Designing a minibinder against a 2Fe-2S ferredoxin-type domain

The target is a 2Fe-2S ferredoxin-type domain-containing protein from Comamonadaceae.

Target sequence: MAVWRVTLGVGGPTFDAPEDQPLMRSAEAAGWPMASSCRNGTCRTCMQRMLSGEVRYRIDWPGVLAEERREGWVLPCVAHPAADIVLE
Starting binder sequence: SPYSVEQFDGKTKEELIQFFENNQSEEKQEKYLDKEKNEGITLEEFLKEDFDPDEMIRHFEKEVKKSEEGTELRNYFEFNREFWRRVKEALQ

Modelled complex:
Amino acid sequence: MAVWRVTLGVGGPTFDAPEDQPLMRSAEAAGWPMASSCRNGTCRTCMQRMLSGEVRYRIDWPGVLAEERREGWVLPCVAHPAADIVLE
Amino acid sequence: SPYSVEQFDGKTKEELIQFFENNQSEEKQEKYLDKEKNEGITLEEFLKEDFDPDEMIRHFEKEVKKSEEGTELRNYFEFNREFWRRVKEALQ
């Protein structure tokens, strides 16, 4: 199982994020709460911009559009890390 | 557009619930399975425990009003608003 490093803002705090759980769960476990409501990938309340890295979704219909994914938008409540990540 | 409200035409209650379950995070799917195995709750009860359809409808209504007409984002919000309207009707 891969464990990735997530950075909250350039030069900001970091936490370890195992690939087998969503970013939000790892952030909360490290003491970094994120905005949330549905936590099922639909309401977009948790949406954040990834400056670098990669995520994968294990649900069929994440509420982030194809163009938004290409621009780096992610839904931490359902996005699993697939690389070291920097969030804006 | 993958976000057509016509997709819900003719769906049974069970088909709506299956659609909802398939779009849950693995964490929530595991929670549902644990509850069912331990004489917890049905998927219907899980929906009501974790979600208020009225709040979900209100949220997506707000997002529809804020979004630009004719965009895929508007279609996405309308799709979710219709889903929760139908879930609410089916849960009555």
């Amino acid at each position: 199982m891969a464990v990735w490093r997530v950075t909250l803002g350039v030069g900001g705090p970091t936490f370890d994020a195992p690939e087998d759980q969503p970013l939000m769960r790892s952030a909360e476990a490290a003491g970094w709460p994120m905005a949330s409501s549905c936590r099922n990938g639909t309401c977009r309340t948790c949406m954040q911009r990834m400056l670098s890295g990669e995520v994968r979704y294990r649900i069929d219909w994440p509420g982030v559009l194809a163009e938004e994914r290409r621009e780096g938008w992610v839904l931490p409540c359902v996005a699993h890390p697939a690389a070291d990540i920097v969030l804006e | 557009s993958p976000y057509s409200v016509e997709q819900f035409d003719g769906k049974t209650k069970e088909e709506l619930i299956q659609f909802f379950e398939n779009n849950q995070s693995e964490e929530k799917q595991e929670k549902y399975l644990d509850k069912e195995k331990n004489e917890g709750i049905t998927l219907e009860e899980f929906l009501k425990e974790d979600f208020d359809p009225d709040e979900m409808i209100r949220h997506f209504e707000k997002e529809v009003k804020k979004s630009e007409e004719g965009t895929e984002l508007r279609n996405y919000f309308e799709f979710n608003r219709e889903f929760w309207r139908r879930v609410k009707e089916a849960l009555q």

Everything below is computed, not measured: the structures are models, and each effect on binding is read from how a structure prediction model scores the interface.

1. What happens if the binder's first loop and its second helix change together, through P2V, Y3V and E26K? In the starting design, P2 packs against the target's W61, Y3 lightly touches W61, P62 and L65, and E26 on helix 2 forms a salt bridge with the target's R58. This candidate is predicted to weaken binding, so the starting design remains the best design so far. The model does not settle on a clear placement, so new contacts cannot be read. A likely contributor is E26K, which puts a positive charge where a negative one had faced R58.

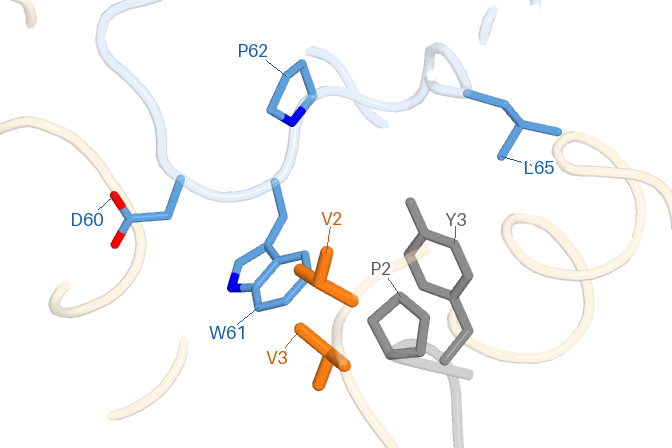
P2V and Y3V near target residues D60, W61, P62 and L65, with the old side chains in gray, the new ones in orange and the target in blue, the variant laid onto the earlier design's pose. Here and below, any dashes link polar atoms that lie close in one sampled model; the text counts only contacts that most of the models share.

2. Can the binder do without the Y76 ring if S25L and F60Y come with Y76L? Y76, on helix 5, hydrogen-bonds to the backbone of the target's T42 and packs on T42, R44 and G63. F60 on helix 4 packs on T42 and C43, while S25, in a loop, only grazes R39, I59 and V78. Predicted affinity is much lower, and the mutations are dropped. No reliable pose emerges. Leucine cannot make the tyrosine's side-chain hydrogen bond, which may be part of the loss, though three changes are mixed here.

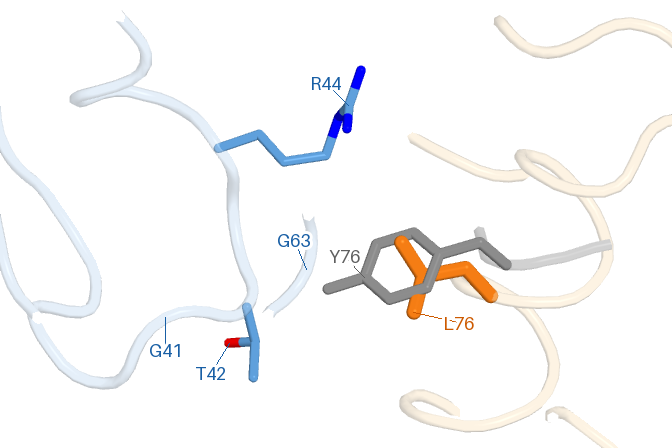
Y76L near target residues G41, T42, R44 and G63.

3. Would positive charge on helix 5 serve better, with E72R and Y76R joined by H59S on helix 4? Before the change, H59 hydrogen-bonds to the backbone of the target's C43 and packs on it, E72 packs on L65, and Y76 holds T42, R44 and G63. The candidate is predicted to weaken binding severely, and the best design so far stands. Its interface is not modelled with confidence. One plausible cause is that R76 brings a positive charge close to the target's R44, but the effect of each mutation cannot be separated.

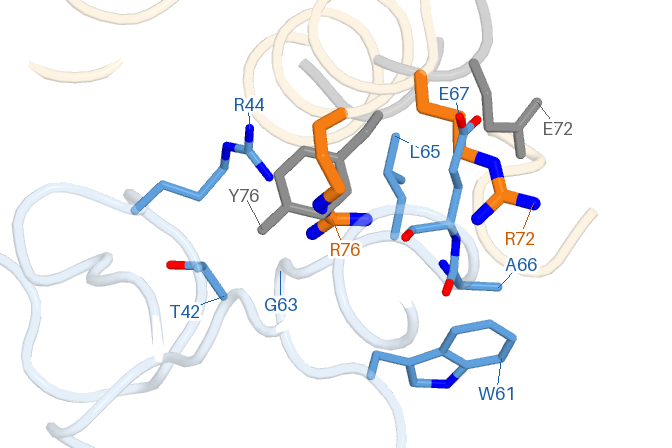
E72R and Y76R near target residues T42, R44, W61, G63, L65, A66 and E67, with the variant laid onto the earlier design's pose.

4. What if the residue at 76 becomes small and polar, as Y76S, alongside Y3F and E72M? The old Y76 contacts are those with T42, R44 and G63; E72 lies against L65, and Y3 just brushes W61, P62 and L65. The outcome is another large predicted drop in affinity, and nothing is carried forward. The new contacts remain uncertain. Serine keeps a hydroxyl but loses the ring, so lost packing surface probably matters.

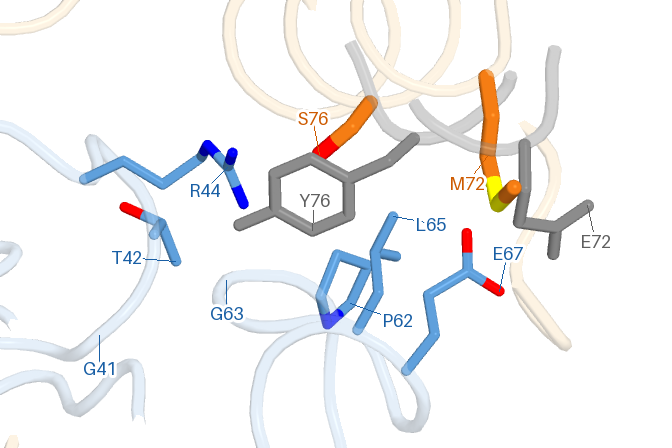
Y76S and E72M near target residues G41, T42, R44, P62, G63, L65 and E67.

5. Do larger rings help where helix 1 ends, as N23Y and Q24Y, with K28E added on helix 2? N23 hydrogen-bonds to the backbone of the target's W61 and packs on that residue, Q24 packs on N40, and K28 hydrogen-bonds to the backbone of C38 while packing on R39. This candidate is predicted to weaken binding, and the best design so far does not change. Where the new side chains settle is unclear. Tyrosine is much bulkier than asparagine and may not fit in the space N23 occupies; K28E, by contrast, puts a negative charge near R39, so charge alone does not explain the loss.

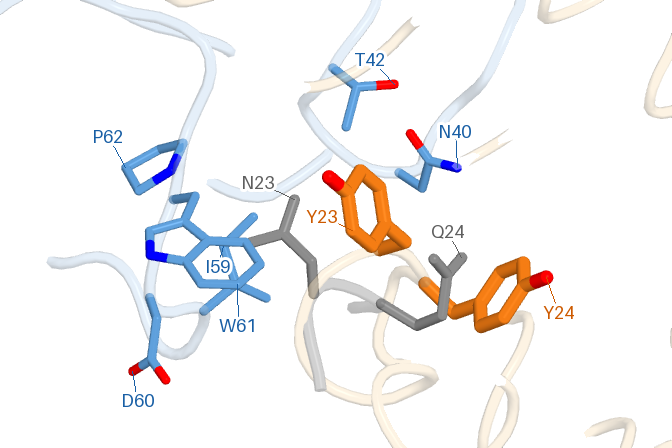
N23Y and Q24Y near target residues N40, T42, I59, D60, W61 and P62.

6. What does the interface do when two polar contacts give way to greasier side chains, through K28V and H59F, with K11M in a loop? K28 has its hydrogen bond to the C38 backbone and its packing on R39, H59 has its hydrogen bond to the C43 backbone and its packing on C43, and K11 has no steady contact with the target. Predicted affinity is much higher, and this candidate becomes the best design so far, with all three mutations kept. V28 now packs on N40 and F59 still packs on C43. Elsewhere, F19 reaches W61, S25 reaches N40, and N23 adds a hydrogen bond to the D60 backbone, while Q24, F51 and F60 each lose a contact. The aromatic, nonpolar surface of F59 may suit this spot, but the gain belongs to the set.

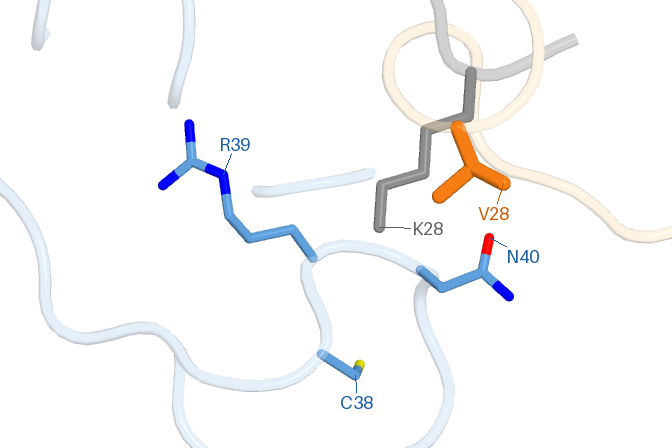
K28V near target residues C38, R39 and N40.

7. Does the new best design tolerate N23Q, E30Q and L73A? N23 now hydrogen-bonds to the backbones of D60 and W61, E30 on helix 2 makes a salt bridge with the target's R25, and L73 on helix 5 packs on R44 and L65. The three mutations together are predicted to weaken binding greatly, so they are rejected. The modelled pose is too uncertain to show what replaces those contacts. E30Q gives up the charge that paired with R25, and this probably costs something, as may the smaller side chain of A73.

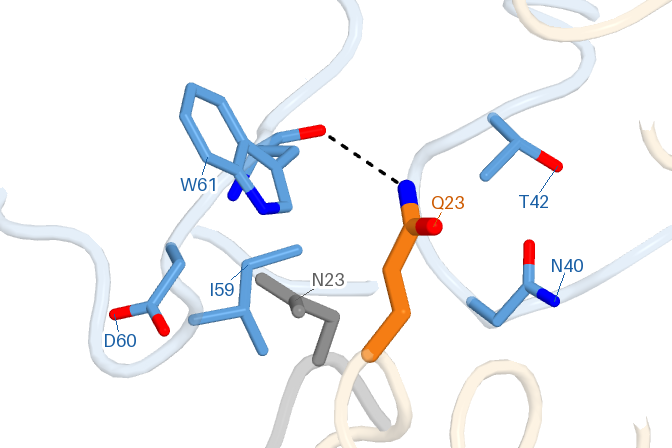
N23Q near target residues N40, T42, I59, D60 and W61.

8. How much depends on the side chains at 3, 72 and 76, if they are cut back by Y3D, E72A and Y76A? Y3 packs on W61 and L65, E72 on L65, and Y76 on T42, R44 and G63, with its hydrogen bond to the T42 backbone. Predicted affinity falls far below that of the best design so far, which is retained. No trustworthy set of new contacts appears. The likely reason is lost surface, since two aromatic side chains disappear at once.

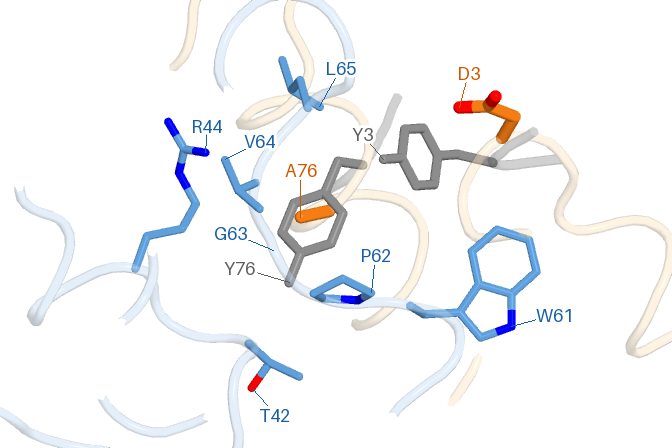
Y3D and Y76A near target residues T42, R44, W61, P62, G63, V64 and L65, with the variant laid onto the earlier design's pose.

9. Can helix 1 be trimmed with F19L and F20A while E26D shortens the acid on helix 2? F19 packs on W61, F20 has no steady contact with the target, and E26 pairs with R58 and hydrogen-bonds to H80. This candidate is predicted to strengthen binding by a wide margin and becomes the best design so far. L19 still packs on W61, and D26 keeps both of its partners while also packing on P22. F8 now meets W61 and N23 gains a hydrogen bond to D60's side chain, though P2 and Y3 let go of W61 and N23 loses its bond to the W61 backbone. Aspartate preserves the negative charge facing R58, which fits the result without proving which mutation drives it.

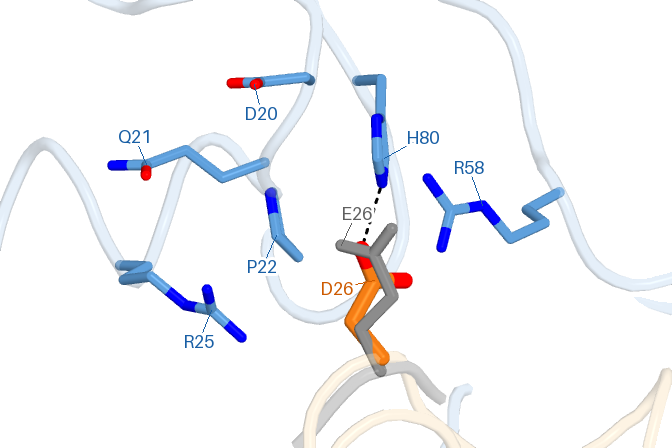
E26D near target residues D20, Q21, P22, R25, R58 and H80.

10. Could flexible, nonpolar side chains replace rings, with F8L and Y76M, plus I17A? F8, in the first loop, packs on W61. Y76 now hydrogen-bonds to the backbones of W61 and G63 and packs on W61, P62 and G63, while I17 does not steadily touch the target. The mutations are predicted to weaken binding heavily, and the best design so far holds. The model gives no dependable pose. Methionine fills space but lacks tyrosine's hydroxyl and ring, a probable part of the cost.

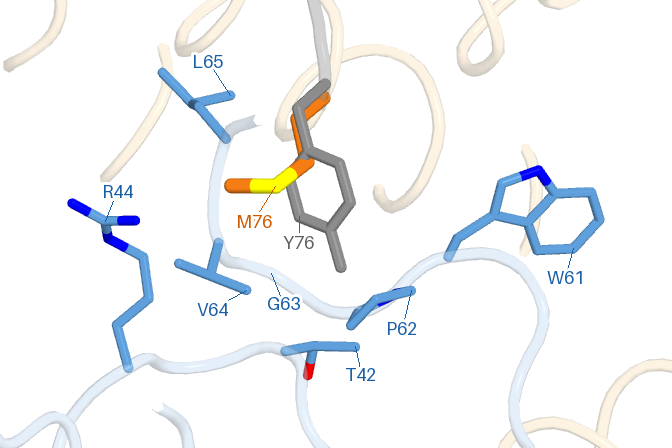
Y76M near target residues T42, R44, W61, P62, G63, V64 and L65.

11. Is W61 as well served by F8Y and F83V, with F77A nearby on helix 5? F8 and F83 both pack on W61, and F77 makes only faint contact with T42 and R44. Binding is predicted to be much weaker, so the candidate is set aside. Its contacts cannot be assigned with confidence. V83 offers less surface and no ring to W61, a likely handicap, though F8Y keeps its ring and the share of each mutation is unknown.

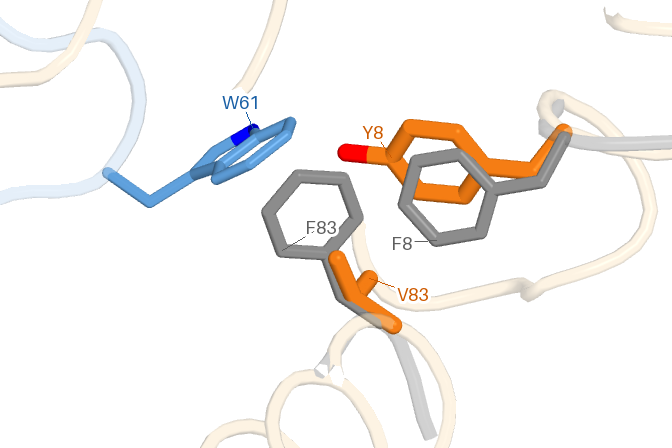
F8Y and F83V near target residue W61, with the variant laid onto the earlier design's pose.

12. What does a negative charge do at position 23, when N23D is combined with E72L and F79L? N23 hydrogen-bonds to both the backbone and the side chain of the target's D60 and packs on D60 and W61. E72 packs on L65, and F79 on W61. Predicted affinity is far lower, and the best design so far is kept. This time the pose is readable: L72 and L79 hold their old partners and Q7 picks up W61, but D23 has only fleeting contacts. Repulsion between D23 and the acidic D60 is a reasonable explanation.

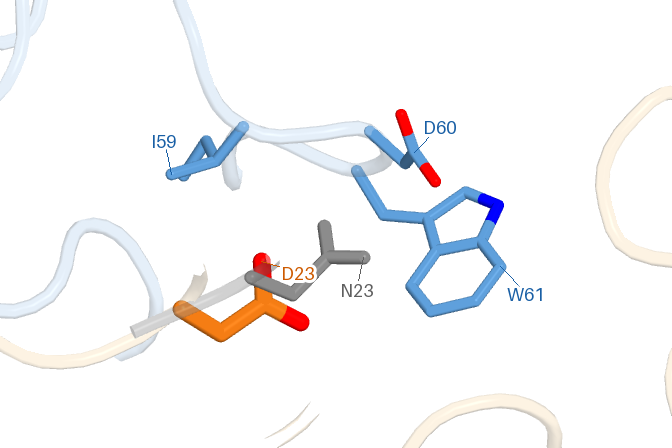
N23D near target residues I59, D60 and W61.

13. Can small adjustments improve the helix edges, with E27D, E72N and L73M? E27 on helix 2 scarcely reaches R25, E72 packs on L65, and L73 packs on R44 and L65. The candidate is predicted to weaken binding, and is not adopted. Yet D27 forms a salt bridge with R25, N72 stays on L65 and adds a hydrogen bond to E67, and M73 keeps both its contacts. The contacts do not explain this loss.

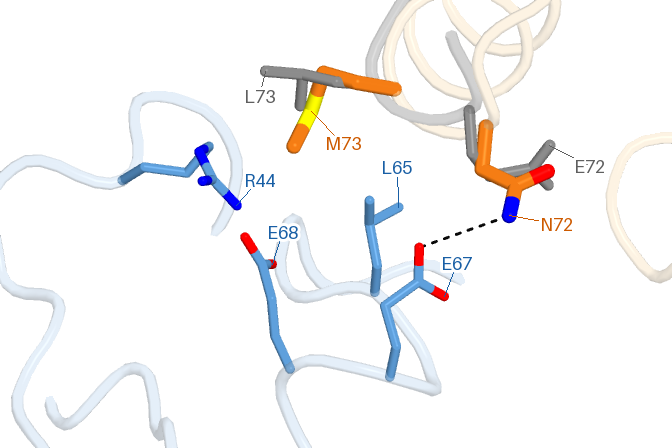
E72N and L73M near target residues R44, L65, E67 and E68.

14. Does Y76M fare differently beside Q7I and Q29D? Y76 again brings its hydrogen bonds to the W61 and G63 backbones and its packing on W61, P62 and G63. Q7 grazes W61, and Q29 on helix 2 grazes R58. Predicted affinity drops steeply, leaving the best design so far in place. I7 does pack on W61, but D29 has no steady partner, M76 rests on G63 and L65 without the hydrogen bonds, and the whole pose shifts, with N23 losing its hold on D60 and W61. Methionine's missing hydroxyl probably contributes.

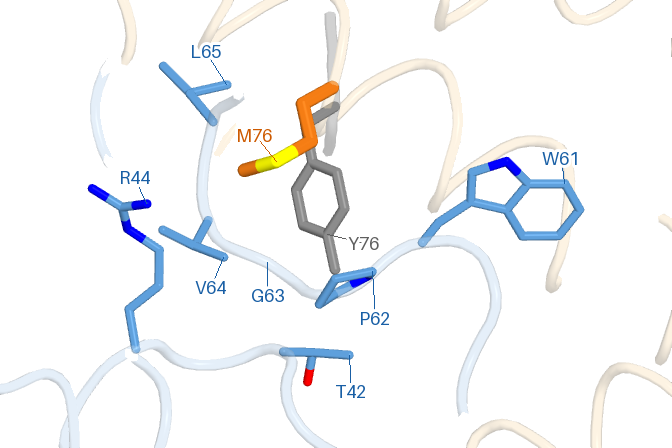
Y76M near target residues T42, R44, W61, P62, G63, V64 and L65.

15. Which features of 23, 26 and 59 matter, if N23T, D26H and F59I replace them? N23 holds D60 and W61, D26 packs on P22, pairs with R58 and hydrogen-bonds to H80, and F59 packs on T42 and C43. The set is predicted to weaken binding strongly and goes no further. T23 keeps only W61, H26 barely meets D20 and R58, and I59 finds no steady contact. The salt bridge from E30 to R25 also goes, though N22 gains a backbone-to-backbone hydrogen bond with D60. Losing the aspartate's negative charge beside R58 is a likely part of the harm.

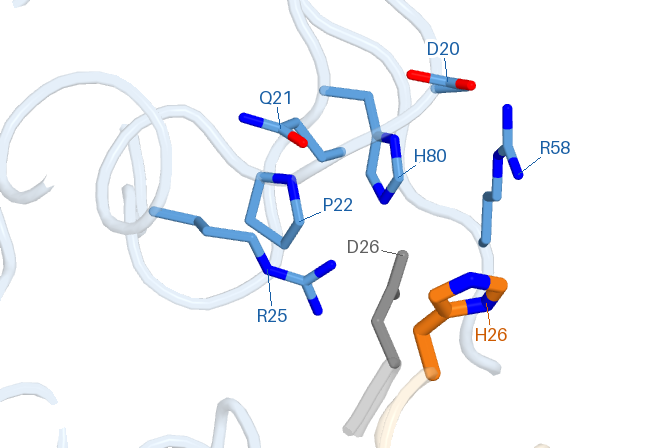
D26H near target residues D20, Q21, P22, R25, R58 and H80.

16. Does a large ring at position 22 add useful contact, with N22W joined by Q7N and M56I? N22 on helix 1 slightly touches R58 and I59, Q7 slightly touches W61, and M56 on helix 4 slightly touches N40. Binding is predicted to be far weaker, so the best design so far is unchanged. W22 nevertheless packs on R58, hydrogen-bonds to D60 and makes a backbone hydrogen bond to R58, as does Q24; N7 and I56 have no steady contact. The gained contacts leave the drop unexplained.

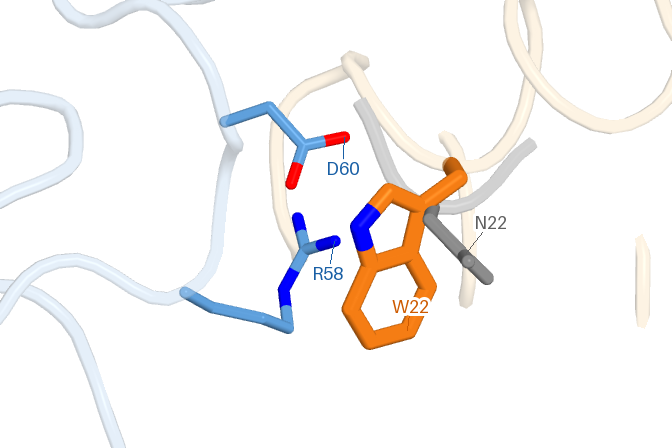
N22W near target residues R58 and D60.

The best design overall is the one from candidate 9, which also carries the mutations of candidate 6: K11M, F19L, F20A, E26D, K28V and H59F. It is predicted to bind far more strongly than the starting design.

Final binder sequence: SPYSVEQFDGMTKEELIQLAENNQSDEVQEKYLDKEKNEGITLEEFLKEDFDPDEMIRFFEKEVKKSEEGTELRNYFEFNREFWRRVKEALQ

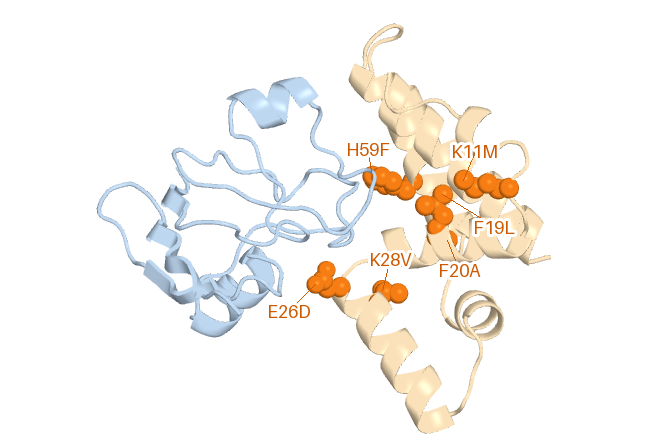
The whole final complex, with the target in pale blue, the binder in pale orange and the side chains that differ from the start shown as orange spheres.

What does this target want from a binder? The predictions favor a tyrosine at 76, whose ring and hydroxyl serve the W61 to G63 stretch; leucine, arginine, serine, alanine and methionine all appear in losing candidates. They favor asparagine at 23, beside D60 and W61, over tyrosine, glutamine, aspartate or threonine. An acid belongs at 26, facing R58, with aspartate in the best design and lysine and histidine in weaker ones; E30 plays a similar role for R25. Phenylalanine suits 59, near T42 and C43, better than serine or isoleucine appear to. Around W61, nonpolar side chains at 8, 19, 79 and 83 carry the packing, and leucine is accepted at 19. E72 and L73 cover L65, and no replacement tried there accompanies a gain. Avoid placing positive charge by R58 or negative charge by D60, and do not assume that an added contact means better predicted binding. Because mutations always come in threes, each of these lessons remains an inference about one position within a group.